The target was an Immunity protein 63 domain-containing protein from Tardiphaga.

Target sequence: MTPLEQVDHRIRVLAARIHAPEELLPGYRHVDSGRALIEHDGHFHYMFVERGERYDMRTTDDLDELMYWTFETITSAMAGTYELMHRNSNAGDIRRLRFAHQLALLGRLDPAWADRCRAGLDDILSRHPYVDGR

Starting nanobody, numbered sequentially along the chain: AVQLQASGGGFVQPGGSLRLSCAASGFTFSRYDMGWFRQAPGKEREFVSAIDFGGRLTYYADSVKGRFTISRDNSKNTVYLQMNSLRAEDTATYYCAAQRAFPSPDGPDVYWGQGTQVTVSS

Computed backbone of the complex, before any changes:
């Protein structure tokens, strides 16, 4: 298998564990705007494309790091739409449900990924604490 | 400064159609999920429809499935709601919202637009 074929196989195995929609998975050659792109030239490059422009490029040789970036992205998207669809008038800050769902999805894949994601979310909350009553 | 400007509301007879637009500025549109919510007088704001940041996944409240279609054009920083087969119960103020697909330490994850009124009446 080529490196990108191994990456795609791994992504599909993990995506199945959390029932991630195929539309959220990255592409490898050409992608529509807003989709993640993974390239390999001896190193893995993870980026987004908007109107033909590449942005937020990150580079790694570590497959676990690439998988974390990929599934942090996928689970964030899943959690955002989950919150939108399940929001009710009694919910506090909308980020409560969103963050909890993302952490649950990541925890089903790898508890260390959930811990890493939690640390990033805690940093966000230190600057933008929950605001209930919305 | 972030702005979400909803437009396209109006008066329409039952069975009619309207197309709402929400033009966005002040953030990287392709990194945000977009949604439509509505609020009738004396009622709580309720979810109508959402579309993911890449435009690939769409979601609908059961009450609007098959009648409403959400879409987005990332080149124009705009989200749309095509509303067909309108009913009196669709009468509400419609709000667009933006929600960051990936949390950021540098700012708020959620923005709301001003509403646009849709009135369905014979």
């Amino acid at each position: 298998m080529t490196p990108l074929e191994q990456v795609d196989h791994r992504i599909r195995v993990l995506a199945a564990r959390i029932h991630a929609p195929e539309e959220l998975l990255p592409g490898y050659r050409h992608v529509d705007s807003g989709r993640a792109l993974i390239e390999h030239d001896g190193h893995f490059h993870y980026m987004f494309v908007e109107r033909g422009e590449r942005y937020d490029m990150r580079t790694t040789d570590d497959l676990d790091e690439l998988m974390y970036w990929t599934f942090e992205t996928i689970t964030s998207a899943m959690a955002g739409t989950y919150e939108l669809m399940h929001r009710n008038s009694n919910a506090g800050d909308i980020r409560r449900l969103r963050f909890a769902h993302q952490l649950a999805l990541l925890g089903r894949l790898d508890p260390a990924w959930a811990d890493r994601c939690r640390a990033g979310l805690d940093d966000i909350l230190s600057r933008h604490p929950y605001v209930d009553g919305r | 400064a972030v702005q979400l400007q909803a437009s396209g509301g109006g008066f329409v007879q039952p069975g009619g159609s309207l197309r709402l637009s929400c033009a966005a500025s002040g953030f990287t549109f392709s990194r945000y999920d977009m949604g439509w919510f509505r609020q009738a007088p004396g009622k709580e704001r309720e979810f109508v429809s959402a579309i993911d940041f890449g435009g690939r996944l769409t979601y609908y409240a059961d009450s609007v499935k098959g009648r409403f279609t959400i879409s987005r054009d990332n080149s124009k920083n705009t989200v749309y709601l095509q509303m067909n087969s309108l009913r009196a119960e669709d009468t509400a103020t419609y709000y667009c919202a933006a929600q960051r697909a990936f949390p950021s330490p540098d700012g708020p994850d959620v923005y709301w637009g001003q509403g646009t009124q849709v009135t369905v009446s014979s």

All structures and binding changes described here were computed predictions, not experimental observations.

The first candidate changed the nanobody's F to Q at position 53 in CDR2 and D to F at position 109 in CDR3, and predicted binding was essentially unchanged. Q53 stayed against target G34 and added a hydrogen bond to its backbone. D109 had only grazed target R95 and F99, and F109 found no lasting partner. The starting design remained the current lead.

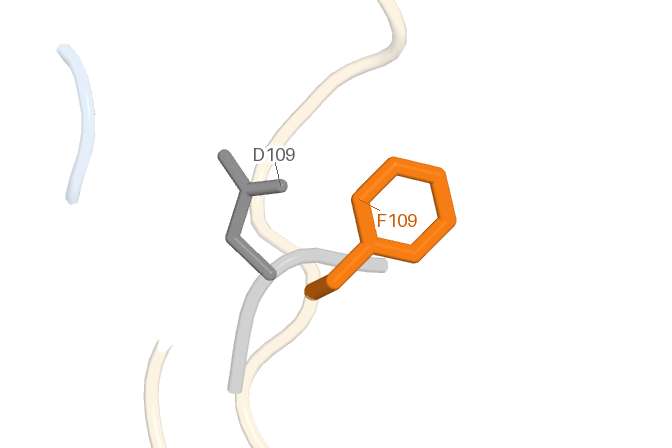
D to F at position 109, with the old binder laid onto the new pose, the old side chain gray and the new one orange; target residues, blue elsewhere, are too distant to appear. Dashes in these pictures mark polar contacts in a single prediction; some don't hold up in repeat predictions, and the text doesn't count them.

Next came L to V at position 57 and Y to L at position 59, both in CDR2, and the pair underperformed in silico. L57 had rested on target P21, E23 and L24, and Y59 on target T81 and M85. Smaller side chains may have covered these largely nonpolar patches less well, but the new complex was too uncertain for its contacts to be read.

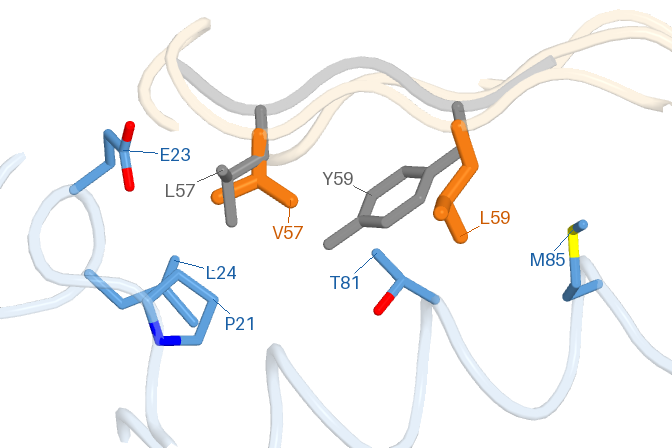
L to V at position 57 and Y to L at position 59, with target P21, E23, L24, T81 and M85.

Predicted binding improved with D to S at position 33 in CDR1 and A to P at position 101 in CDR3. P101 kept alanine's backbone hydrogen bonds to target S76 and R98, while binder S33 gave up the aspartate's marginal contacts. Binder R31 and Q99 gained contact with target E50 and G80, respectively, although P105 lost a hydrogen bond to target R127 and V110 left target I94. Proline may have stiffened the loop, or removing a charge may have helped. Both substitutions were carried forward.

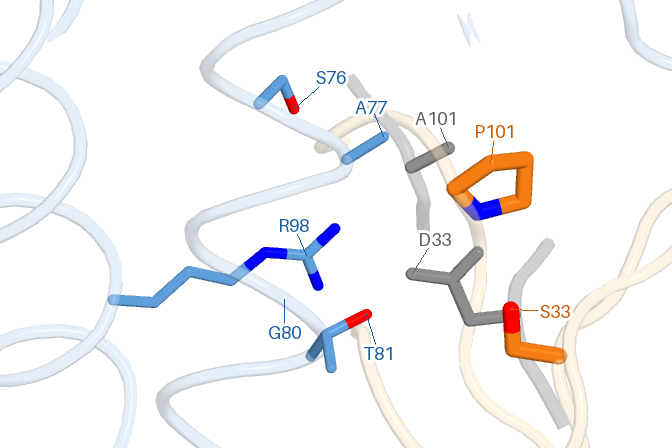
A to P at position 101 and D to S at position 33, with target S76, A77, G80, T81 and R98.

Changing Q to A at position 99 in CDR3 reduced predicted binding. The glutamine had lain against target G80, L84 and R98, hydrogen bonding to E83 and the G80 backbone. Alanine still touched G80 and L84 but had neither the reach nor the amide for the rest, which probably explained the loss.

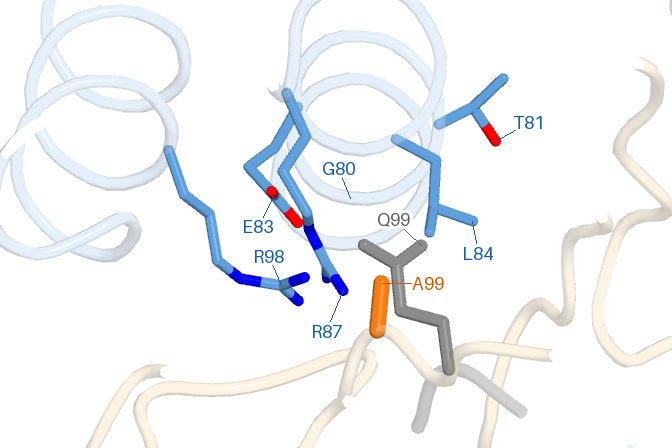
Q to A at position 99, with target G80, E83, L84 and R98.

With T to I at position 28 in CDR1, the candidate ran level with the current lead in silico and was not kept. Threonine had only brushed target E50, and isoleucine made no persistent contact, as suited a position on the rim.

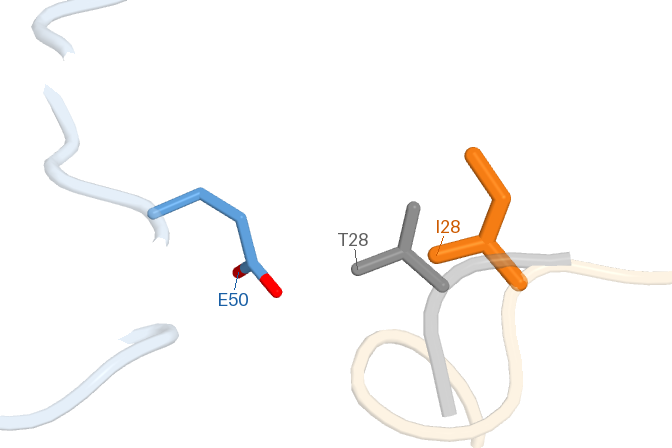
T to I at position 28, with target E50.

In the same loop, S to E at position 30 underperformed in silico. Serine had hydrogen bonded to target E50. Glutamate formed a salt bridge with target R51 but put its negative charge beside E50, and that repulsion plausibly outweighed the new pairing. Farther away, binder Q99 lost contact with target R98, and P103 with target F99.

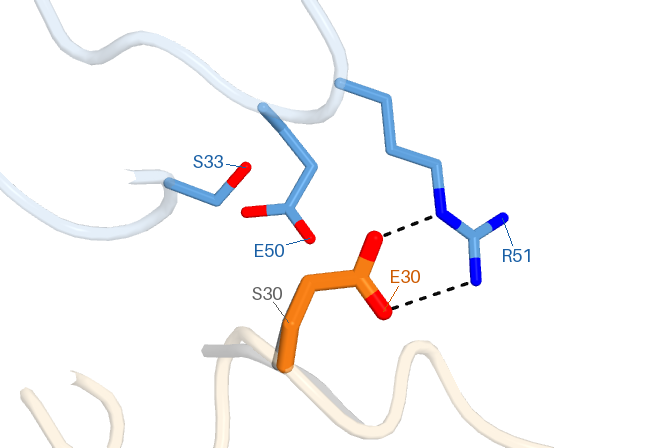
S to E at position 30, with target S33, E50 and R51.

The substitution of D to L at position 52 in CDR2 greatly improved predicted binding, and this candidate became the current lead. Aspartate had had no stable partner, and leucine only skimmed target L24 and T81, while the neighbouring F53 gained contact with target A77. These modest contacts did not account for so large a gain. One reasonable inference was that leucine avoided the cost of stripping water from an unpaired carboxylate beside a fairly nonpolar surface.

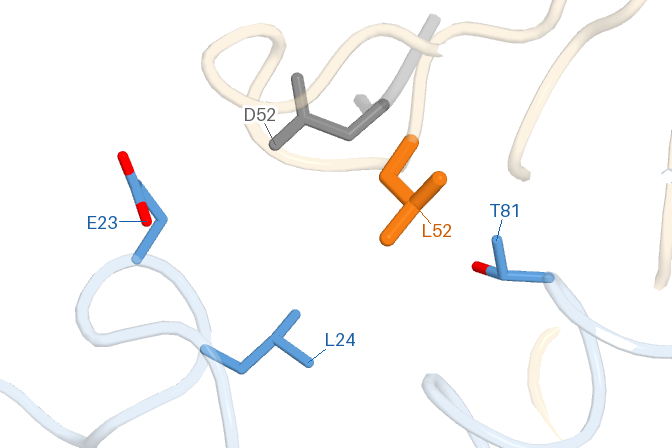
D to L at position 52, with target E23, L24 and T81.

Combining F to T at position 53 with P to D at position 101 sharply reduced predicted binding. F53 had covered target L24, G34 and A77, none of which threonine held. D101 kept the backbone hydrogen bond to target S76 but lost the one to R98, and binder F102 slipped off S76. Either substitution could have been responsible.

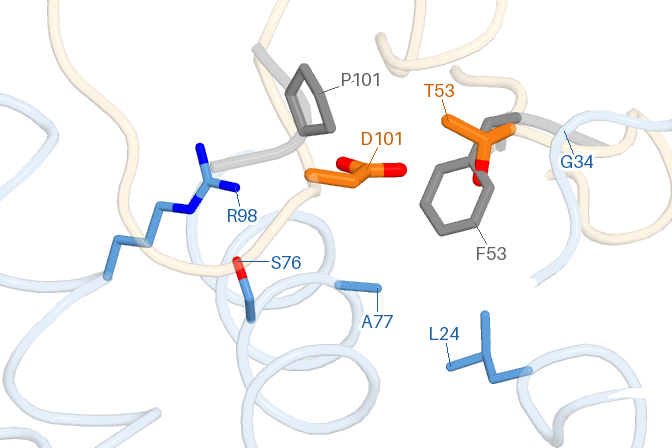
P to D at position 101 and F to T at position 53, with target L24, G34, S76, A77 and R98.

Q to A at position 99 was then tried with L52 in place, and it underperformed badly in silico. The hydrogen bonds to target G80 and E83 vanished again, leaving only contact with L84. Binder D109 also lost its salt bridge to target R98, and R56 its bridge to target D32, suggesting a disturbance beyond the immediate site.

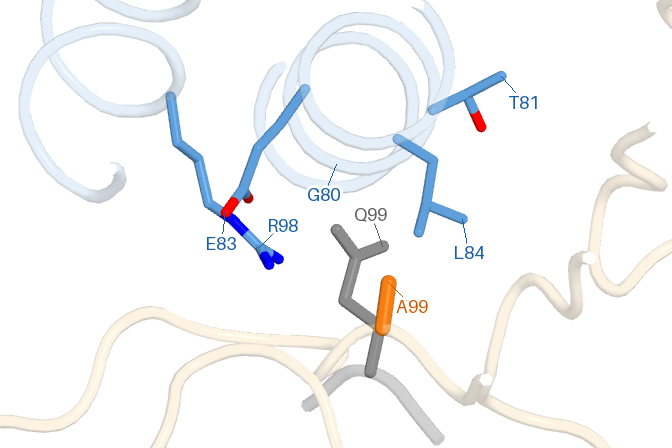
Q to A at position 99, with target G80, T81, E83, L84 and R98.

A candidate carrying Q to D at position 99 and F to Y at position 102, both in CDR3, showed greatly reduced predicted binding. D99 made a salt bridge with target R98, but it lacked glutamine's hydrogen bonds and sat near the like-charged target E83. F102 had nestled against target T73 and S76, whereas Y102 merely grazed E72. This candidate alone could not separate the two effects.

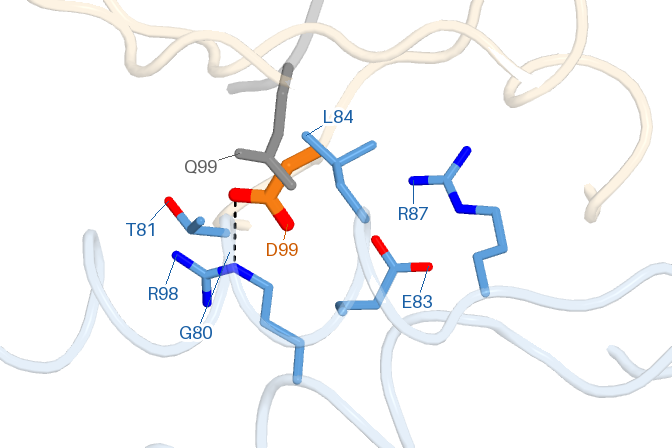
Q to D at position 99, with target G80, E83, L84 and R98.

Predicted binding was about the same after R to G at position 56 in CDR2, so the arginine stayed. Glycine gave up a salt bridge to target D32 and most of the contact with E23, but it also removed a positive charge from beside target R35. Those effects may have cancelled.

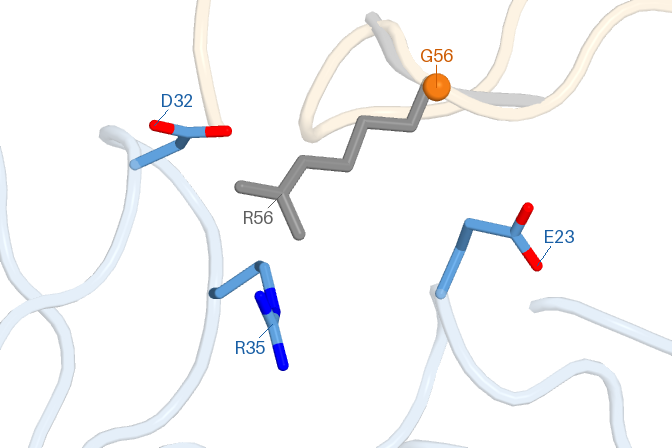
R to G at position 56, with target E23, D32 and R35.

Together, G to T at position 54 in CDR2 and Q to M at position 99 underperformed by a wide margin in silico. T54 reached target R35, while binder F53 lost target A77 and L57 lost target L24. Methionine, similar to glutamine in length but without its amide, retained only target L84. That fitted a need for hydrogen bonding at position 99, though T54 may have contributed.

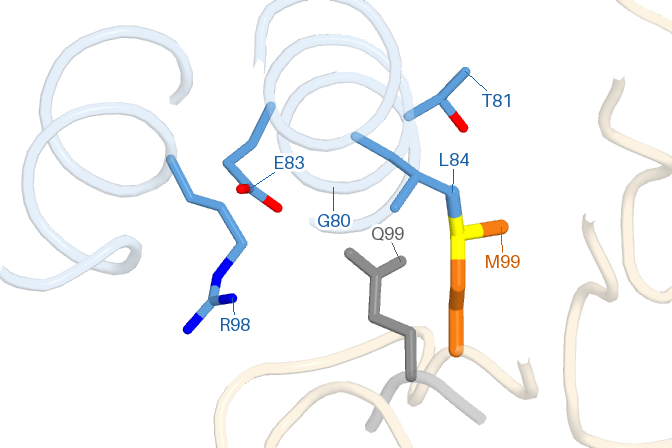
Q to M at position 99, with target G80, E83, L84 and R98.

On its own, F to Y at position 102 left predicted binding essentially unchanged and was not adopted. The ring stayed on target T73 and S76, and a new hydrogen bond to T73 brought no evident benefit. This pointed to D99 as the main liability in the earlier pairing.

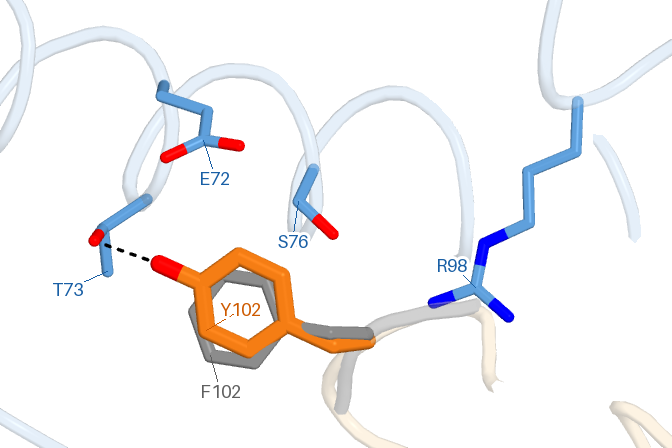
F to Y at position 102, with target E72, T73, S76 and R98.

Changing Y to N at position 59 greatly reduced predicted binding. Tyrosine had spanned T81 and M85, one turn apart on a target helix, and asparagine touched only M85. A broad aromatic ring seemed to suit this surface much better than a short polar group.

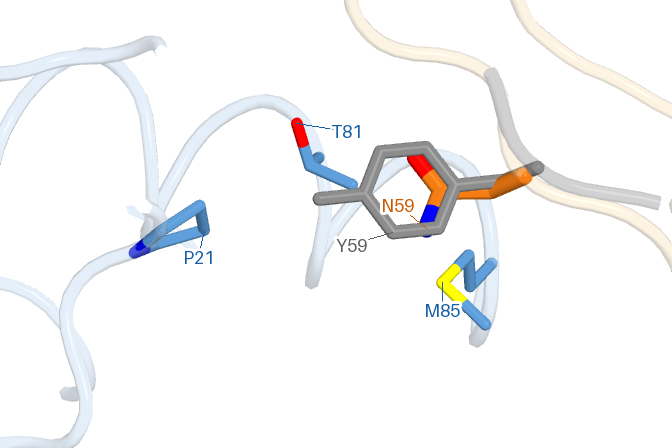
Y to N at position 59, with target P21, T81 and M85.

The pairing of Q to K at position 99 with F to Y at position 102 strongly underperformed in silico. The binder could not be placed reliably, so the new contacts were unknown. Since Y102 alone had been tolerated, lysine was the likelier cause, perhaps because it replaced the amide's bonds to target G80 and E83 with a positive charge near R98.

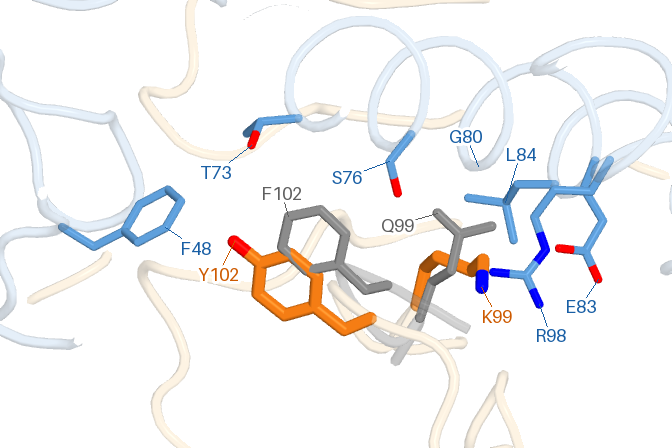
Q to K at position 99 and F to Y at position 102, with target T73, S76, G80, E83, L84 and R98.

With S to N at position 33 and F to P at position 53, the candidate outperformed the current lead in silico and replaced it. Binder N33, like the serine before it, had no regular target partner. P53 gave up target L24 and A77 and settled against the target loop at S33 and G34, while binder G54 gained a main-chain hydrogen bond with the backbone of target S33. Proline may have shaped CDR2 for that pairing, although an indirect effect of N33 could not be excluded.

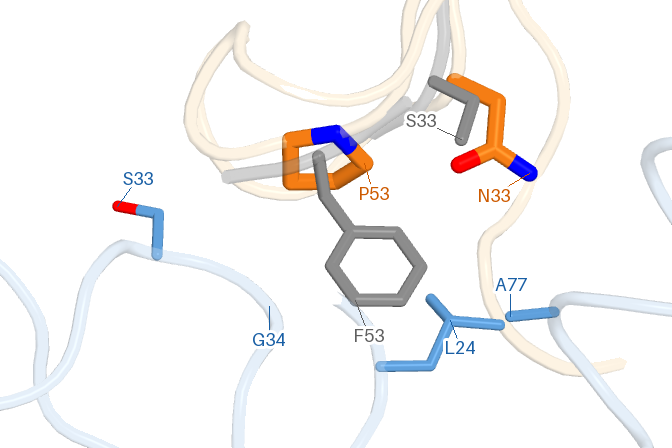
F to P at position 53 and S to N at position 33, with target L24, S33, G34 and A77.

Predicted binding was much reduced by R to N at position 56 together with V to Q at position 110 in CDR3. N56 replaced the salt bridge to target D32 with a hydrogen bond, and Q110 met target I94, whereas valine had lightly touched L84 and R87. Binder P53 lost contact with target G34, and D109 no longer lay against target R98. The earlier tolerance of G56 cast some suspicion on Q110, without isolating it.

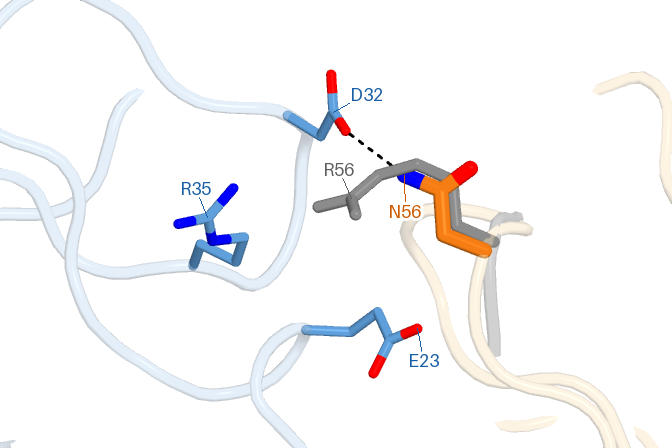
R to N at position 56, with target E23, D32 and R35.

A candidate with P to Q at position 53 and L to R at position 57 underperformed in silico. Q53 touched target L24 and hydrogen bonded to the G34 backbone, but the main-chain bond between binder G54 and target S33 disappeared. R57 kept target P21 and bonded to E23 through its own backbone, yet lost leucine's close fit against E23 and L24. The new polar contacts apparently did not repay these losses.

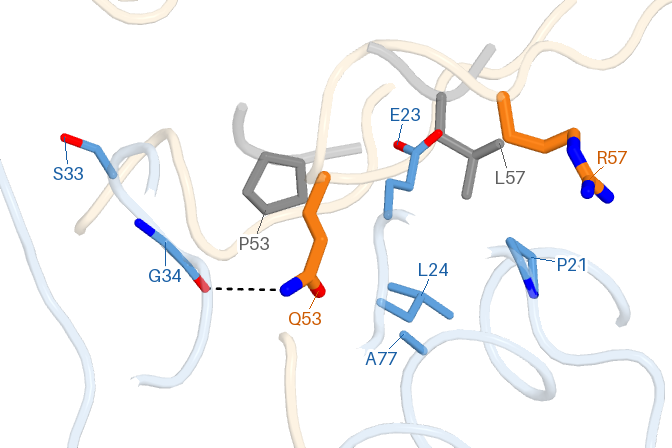
L to R at position 57 and P to Q at position 53, with target P21, E23, L24, S33 and G34.

The best design overall therefore carried N33, L52, P53 and P101. Its interface was modelled with confidence, and it far outperformed the starting nanobody in silico.

Final sequence: AVQLQASGGGFVQPGGSLRLSCAASGFTFSRYNMGWFRQAPGKEREFVSAILPGGRLTYYADSVKGRFTISRDNSKNTVYLQMNSLRAEDTATYYCAAQRPFPSPDGPDVYWGQGTQVTVSS

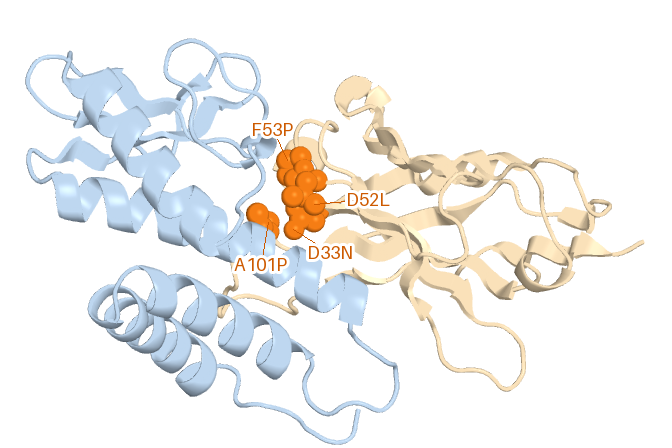
The whole final complex, with the target pale blue, the binder pale orange and the side chains that differ from the start as orange spheres.

Against this target, the predictions most clearly favored glutamine at binder position 99, where a neutral amide could hydrogen bond to target G80 and E83 while lying against L84 and R98. Every candidate with a small, hydrophobic or charged replacement there fared worse. The rest of the favored CDR3 offered backbone hydrogen bonds to target S76 and R98 around P101, an aromatic ring at 102 for target T73 and S76, and P103 against target F99 and L121. Framework F37 and F47 covered the area around target L84, though they were never varied.

In CDR2, the predictions favored leucine over aspartate at 52 and a large aromatic side chain at 59 across target T81 and M85. With less certainty, because the evidence came from paired substitutions, they favored proline at 53 beside target S33 and G34, and leucine at 57 on target P21, E23 and L24. They argued against acidic side chains at 30, 52 and 99, against shrinking 59, and against trading a close nonpolar fit for an extra hydrogen bond.